User: How can a small protein grip a surface that combines greasy, aromatic helices with a strand edge whose backbone needs hydrogen-bond partners? The target is a carboxylesterase family protein from an unclassified Streptomyces, and the binder has 65 residues.

Target: MAAVYSPSAYGTPALAWAALNTDRVFACPTLTSDRQLARHTATYAYEFADRQAPGLGYPQSPQLPLGAAHATDLPYLFDLGGRPASFTAAQNRLAAHMIDYWTAFARTGAPDHRNLPHWPQVPARATTPYVQRLDTGPGGIHRVDAAAEHHCRLWPQG

Starting binder: MEEEFYEEFVKAFEKFAEKNDFEFEEDEDGKVYISSDSNKIKILVFPEKGSLLKLRSEKGVLVFN

Here is the predicted structure of the unmutated complex.
Amino acid sequence: MAAVYSPSAYGTPALAWAALNTDRVFACPTLTSDRQLARHTATYAYEFADRQAPGLGYPQSPQLPLGAAHATDLPYLFDLGGRPASFTAAQNRLAAHMIDYWTAFARTGAPDHRNLPHWPQVPARATTPYVQRLDTGPGGIHRVDAAAEHHCRLWPQG
Amino acid sequence: MEEEFYEEFVKAFEKFAEKNDFEFEEDEDGKVYISSDSNKIKILVFPEKGSLLKLRSEKGVLVFN
């Protein structure tokens, strides 16, 4: 019997421990916050998943929080002066799609775009809290069950 | 989030708005908005909470997880 946070699932015991803490402290509470927000307004959430994304060229403190590291999606949307690396063709396609979603949201209040996968709202009730996964390649953009991905049934939030 | 990163982000966001034909504004309190004919969004930055940005309008919100 393998534990949910096993080294085989995550590569090493240290990575399994980091994933556990990420799910307990950040991912699952964030999904709860998204659901609470969805009770009051149309809410669209995404999870940026390109593992090959270049790091930011911004100087970092030695203890930069994990959340700041998630800002690796920003170069796909914005020209952040001083960026060192060029994108691959697949990354340029993802960036174009992300810009289309963002601009559609900015114009209409919803991210859906004619030529992109439908982006479902976060449901307000206790059903699957789908979010949009944003990754490169075929099928890289699709909805995911984020609560299952992060094992949130182990981390009840109330 | 460091003040230098915030300033660089706001500058990049202004360029994004211009490139995509949005109006850009920063109000007296330093809050940042972009708008079109039919919608206006506010940029909310939360570097200390693990979620960097939210885009909020009267019609909905888009959240970075």

Advisor: It has to match both side-chain shape and backbone polarity. The starting binder lays its first helix against target F78, W102 and T103, and pairs its last strand with target A42, Y44 and Y46. All structures and outcomes here are computed predictions, with no assay behind them. Each variant is compared with the reference, the best design so far, and substitutions always belong to the binder.

User: What about F16L, L52Y and K59E? Helix residue F16 rests on target F78, I99, W102 and T103, strand residue L52 grazes target A71 and L74, and loop residue K59 meets target G109.

Advisor: The modelled interface deteriorates. Y52 hydrogen-bonds to target D73, but L16 loses I99 and T103, E59 leaves G109, and the last strand loosens at target Y46. Leucine may underfill the phenylalanine's space, though the substitutions cannot be separated.

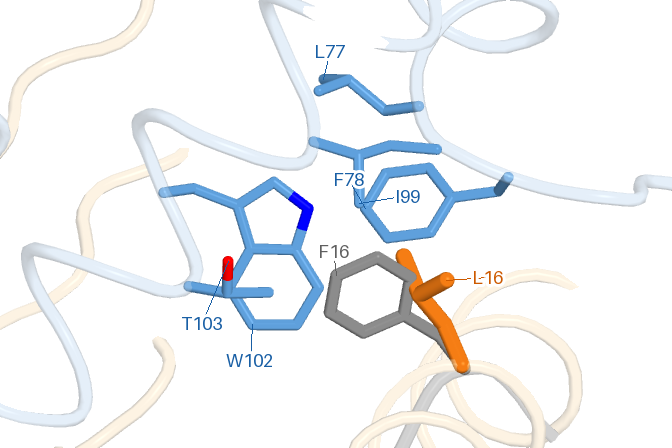
F16L beside target F78, I99, W102 and T103, with the old side chain gray, the new one orange and target residues blue. Here and below, any dashes link polar atoms that lie close in one sampled model; some don't hold up in repeat predictions, and the text doesn't count them.

User: And A12H, S38W and N39D? Helix residue A12 touches target F78, while S38 and N39 hydrogen-bond to the backbone of target F105, A106 and R107.

Advisor: This is computed to be strongly unfavorable. H12 bonds to the backbone of target D79, but W38 and D39 lose their hold. Aspartate cannot donate hydrogen bonds to backbone carbonyls as asparagine can, and tryptophan lacks serine's hydroxyl, which probably explains the loss.

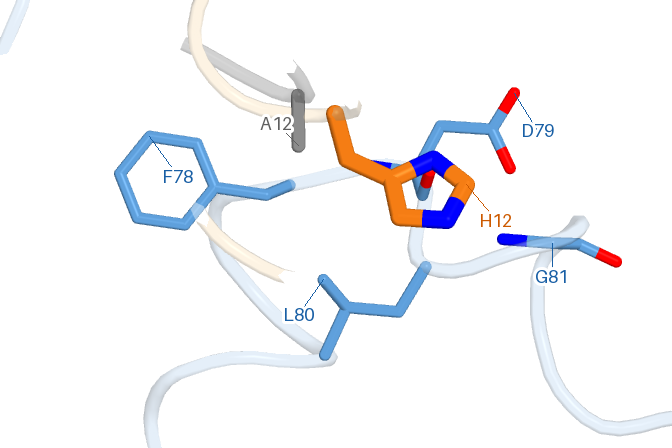
A12H near target F78, D79 and L80.

User: What do F16D and L55K do? F16 occupies its hydrophobic patch, and strand residue L55 lies against target W102 and F105.

Advisor: The modelled interface deteriorates severely, and the binder cannot be placed reliably. Both substitutions would bury a charge among nonpolar groups, a likely heavy cost.

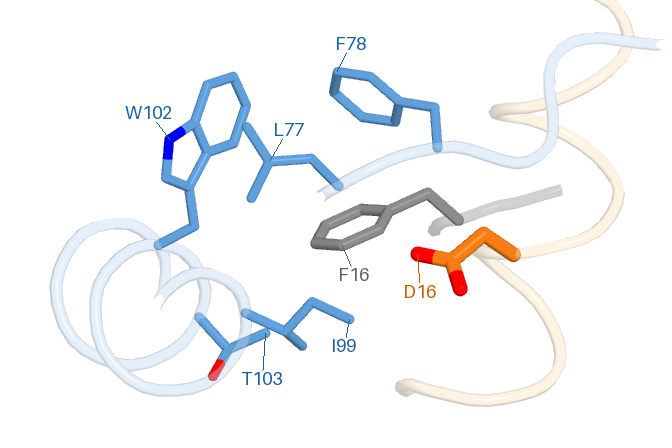
F16D, laid onto the earlier design's pose, with target F78, I99, W102 and T103.

User: Consider S38G, R56V and L62S. S38 bonds to target R107, R56 brushes target L37, and L62, in the last strand, sits among target Y46, F105 and W119.

Advisor: Together they are computed to be very unfavorable. G38 and V56 make no lasting contact, S62 keeps only F105, and binder N39 loses part of its grip. Serine is probably too small and polar for that aromatic pocket, although the lost S38 bond may also matter.

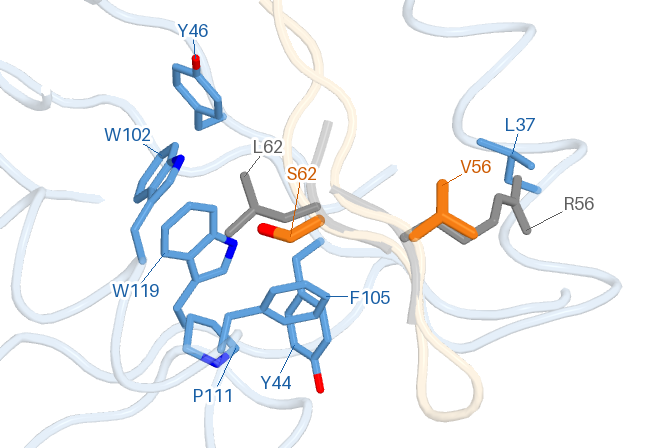
L62S and R56V with target L37, Y46, F105 and W119.

User: How about K31E and V63T? K31 stays clear of the target, while V63 pairs with the backbone of target Y44 and Y46 and touches A45.

Advisor: The modelled interface is essentially unchanged, and the reference stays. E31 remains out of contact, and T63 keeps valine's contacts. Threonine has the same branched shape and suits strands, which presumably preserves the pairing.

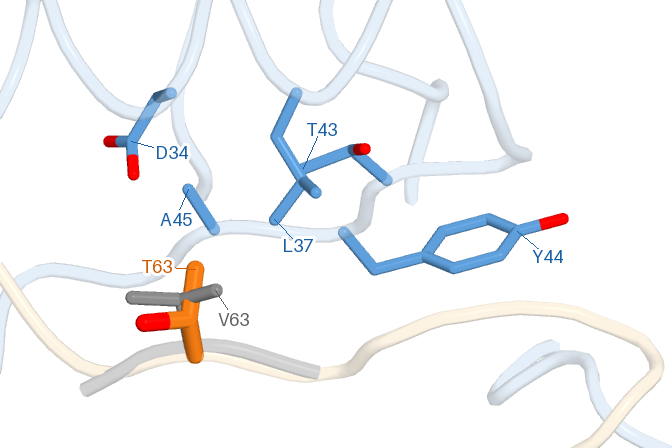
V63T beside target Y44 and A45.

User: What happens with F16W and G60M? F16 contacts target F78, I99, W102 and T103, and G60, opening the last strand, skims target T41, A42, F105 and G109.

Advisor: The pair is computed to be highly unfavorable, leaving no trustworthy placement. Both add bulk close to the target, so crowding at either position is plausible.

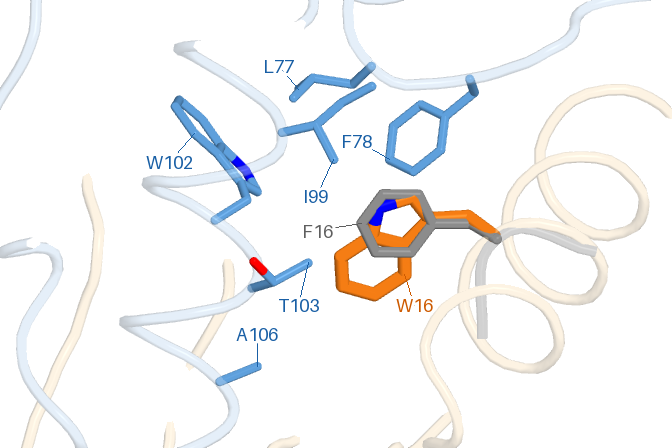
F16W with target F78, I99, W102 and T103.

User: Take F13I, S51V and F64P. Helix residue F13 touches target F78 and W102, strand residue S51 has no stable partner, and F64, in the last strand, meets target Y46, L74, L77 and W102.

Advisor: The modelled interface improves, and this becomes the reference. I13 keeps only F78, P64 only Y46, and binder N65 loses its bond to target D34. However, V51 and binder L53 now reach L74, L53 also meets F78, and binder L62 gains W102. Removing bulky rings may let the sheet settle closer, but no substitution can be credited alone.

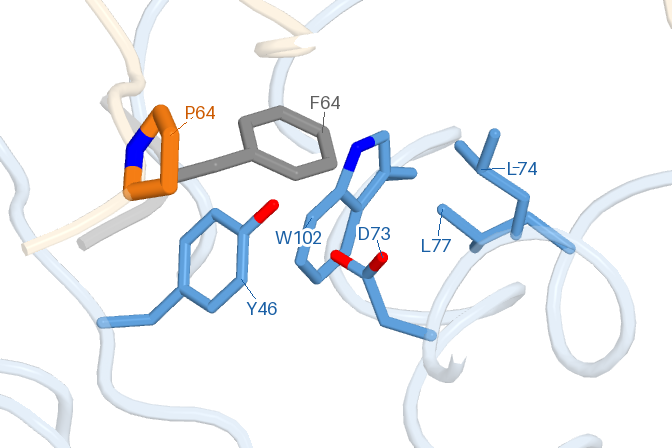
F64P with target Y46, L74, L77 and W102.

User: What of G50Y and V51Y? Loop residue G50 lightly touches target P65, G67, H70 and A71, and V51 rests on target L74.

Advisor: These are computed to be favorable and are carried forward as the new reference. Y50 reaches target F26, Y51 lies against target Y58 and A71, and binder F5 replaces F9 on L74. The rings probably help by covering aromatic surface that the smaller residues could not reach.

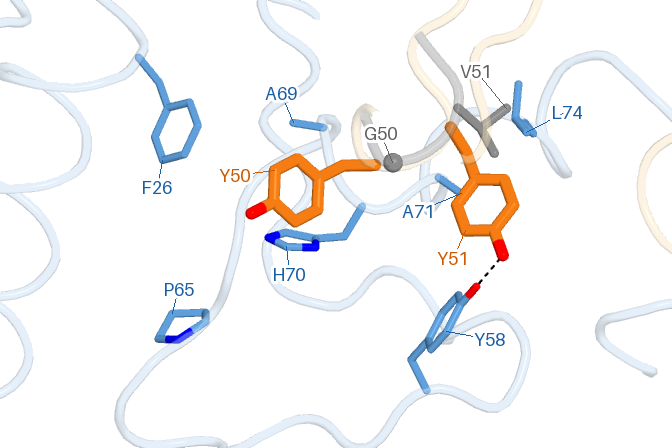
G50Y and V51Y with target F26, Y58, A71 and L74.

User: And F16A with V61M? F16 now touches target F78, I99 and T103, while V61 contacts target T41 and T43 and pairs with A42 and Y44.

Advisor: Here the modelled interface deteriorates. A16 retains only F78. M61 keeps the backbone pairing but trades the threonines for target L37, and binder Y51 loses its partners. An underfilled patch at position 16 is a likely contributor, as with leucine.

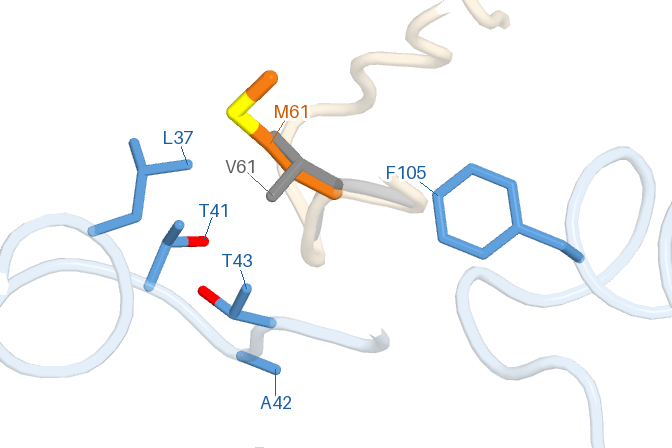
V61M near target L37, T41, A42 and T43.

User: What about Y51V and V63T? Y51 meets target Y58 and A71, and V63 lies along target Y44 to Y46.

Advisor: That combination is computed to be unfavorable. V51 returns to target L74, giving up Y58 and A71, while T63 preserves the pairing. Since V63T was tolerated earlier, losing the tyrosine is the likelier cause.

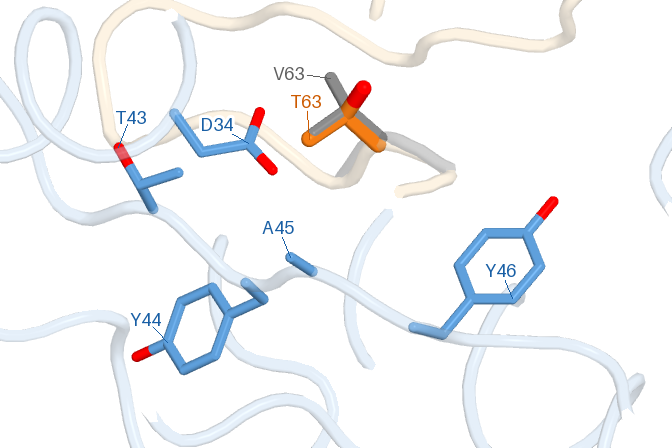
V63T alongside target Y44, A45 and Y46.

User: Suppose A12G, K54R and V63T come together. A12 grazes target F78, D79 and L80, strand residue K54 has no regular contact, and V63 pairs with the target strand and touches A45.

Advisor: The effect is computed to be about neutral, so the reference stands. G12 and R54 only brush the target, the latter at S33 and L37. T63 lets go of A45 but keeps its hydrogen bonds, suggesting that the backbone matters most there.

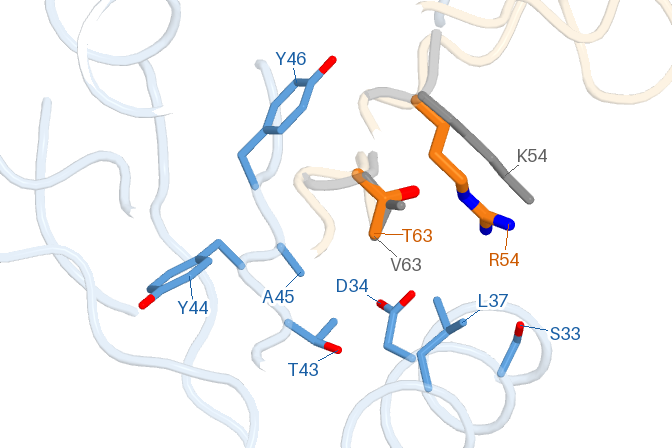
V63T and K54R with target S33, L37, Y44, A45 and Y46.

User: How do A12R and Y51L fare? A12 sits at the edge of target F78, D79 and L80, and Y51 against target Y58 and A71.

Advisor: The modelled interface deteriorates sharply. R12 presses on F78 and D79, while binder K15 loses its salt bridge to D79. L51 contacts A71 and target L74 but misses Y58. Arginine may displace the lysine, adding to the cost of the missing ring.

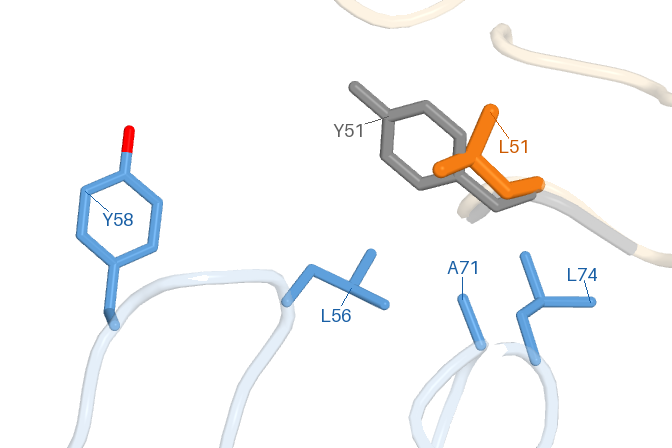
Y51L with target Y58, A71 and L74.

User: And I43V with K54R? Neither strand residue consistently touches the target.

Advisor: Little changes in the modelled interface, and neither is kept. V43 stays out of contact and R54 just grazes target L37. These conservative substitutions probably lie too far out to matter.

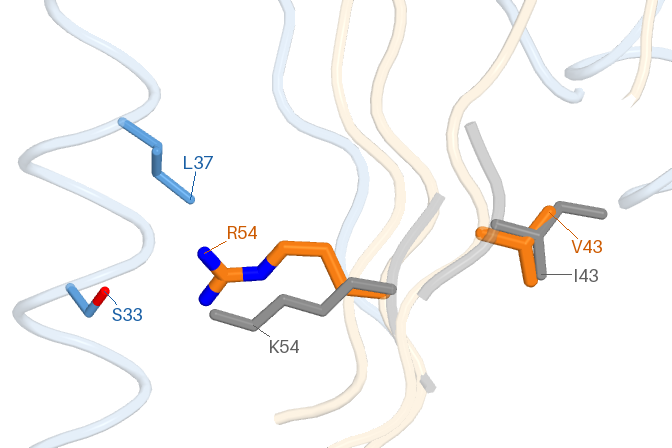
K54R and I43V with target S33 and L37.

User: What about E2D, Y51W and L62F? Helix residue E2 is away from the target, Y51 meets target Y58 and A71, and L62 nestles among target Y46, W102, F105 and W119.

Advisor: The variant is computed to be unfavorable. D2 remains free, W51 keeps A71 but loses Y58, and F62 adds target Y44 and P111. Broader contact need not mean better fit: phenylalanine may crowd the pocket, or tryptophan may suit position 51 less well than tyrosine.

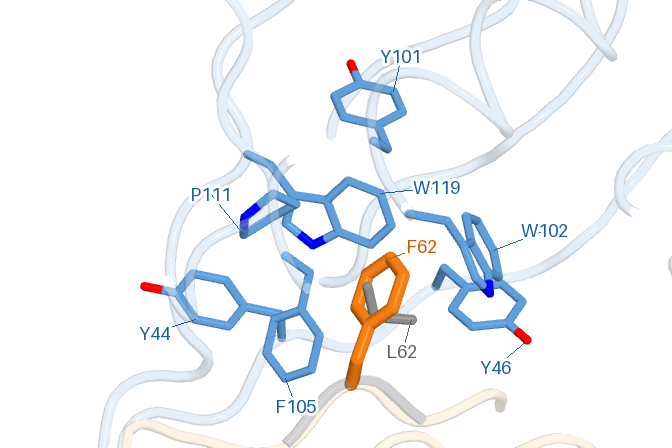
L62F among target Y44, Y46, W102, F105, P111 and W119.

User: Consider L53Y, G60W and L62F. Strand residue L53 lies on target L74 and F78, G60 skims target T41, A42 and F105, and L62 fills its aromatic pocket.

Advisor: A large deterioration appears in the modelled interface, and the binder moves. Y53 loses contact, W60 lands on target Y46, and F62 leaves the pocket, merely brushing target T30 and Y46. The original arrangement probably cannot accommodate so much bulk, echoing the variant containing G60M.

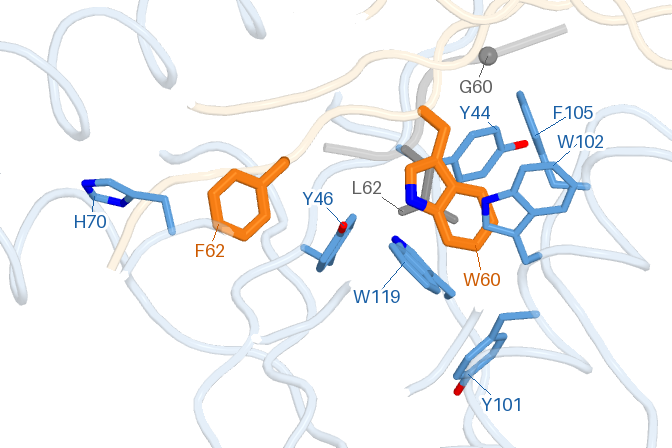
L62F and G60W, with the old binder laid onto the new pose, near target Y44, Y46, W102 and F105.

User: What do Y51I and K59L do? Y51 rests against target Y58 and A71, and K59 against target G109.

Advisor: They are computed to be markedly unfavorable, and the binder sits differently. I51 only grazes target F26, L59 meets target A27, T30, L31 and E47, and binder E58 and G60 pair with target F48 and Y46. The strand pairing has slipped, perhaps because leucine favors a greasier location while the tyrosine anchor is gone.

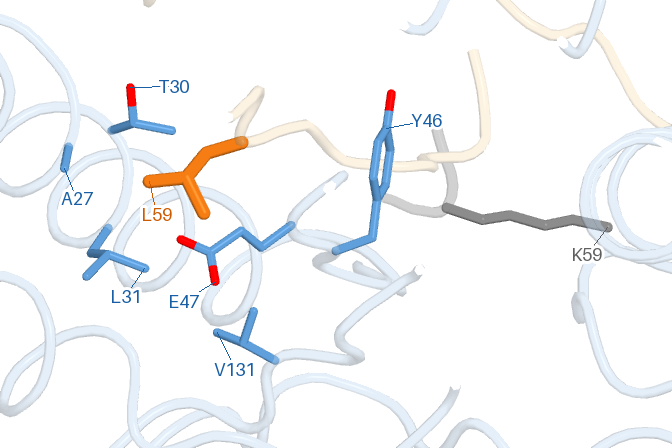
K59L, with the old binder laid onto the new pose, near target A27, T30, L31 and E47.

User: Which design is best overall?

Advisor: The one carrying F13I, G50Y, S51Y and F64P. Its interface is confidently predicted and computed to be far more favorable than the starting one.

Final binder: MEEEFYEEFVKAIEKFAEKNDFEFEEDEDGKVYISSDSNKIKILVFPEKYYLLKLRSEKGVLVPN

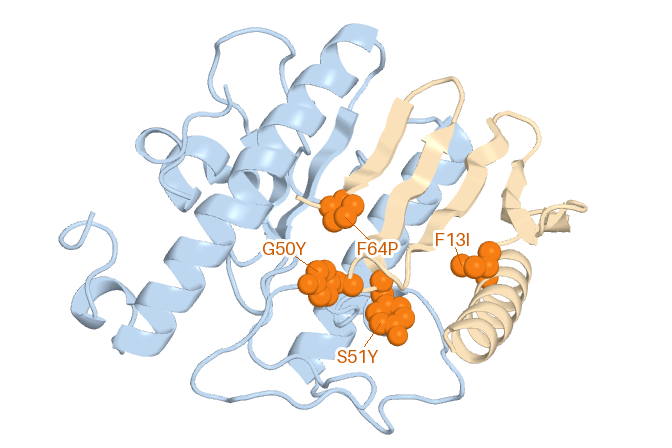
The final complex, with the target pale blue, the binder pale orange and side chains differing from the start as orange spheres.

User: So what does this target want from a binder?

Advisor: The predictions favor a strand spanning binder positions 61 to 65 that pairs with target A42, Y44 and Y46, with valine or threonine at 63 and leucine at 62 in the aromatic pocket. They favor phenylalanine at 16 against target F78, I99 and T103, and leucines at 53 and 55 against target L74, F78, W102 and F105. The smaller I13 and P64 accompany this packing.

Tyrosines at 50 and 51 extend the modelled interface to target F26, Y58 and A71. Around the rim, binder S38 and N39 bond to the backbone of target F105 to R107, K59 meets target G109, and E8 and K15 form salt bridges with target R83 and D79.

Although the substitutions came in groups, the predictions argue against charges at 16 or 55, resizing 16 or 62, bulk at 12 or 60, replacing Y51, and removing the hydrogen-bond donors at 38 and 39.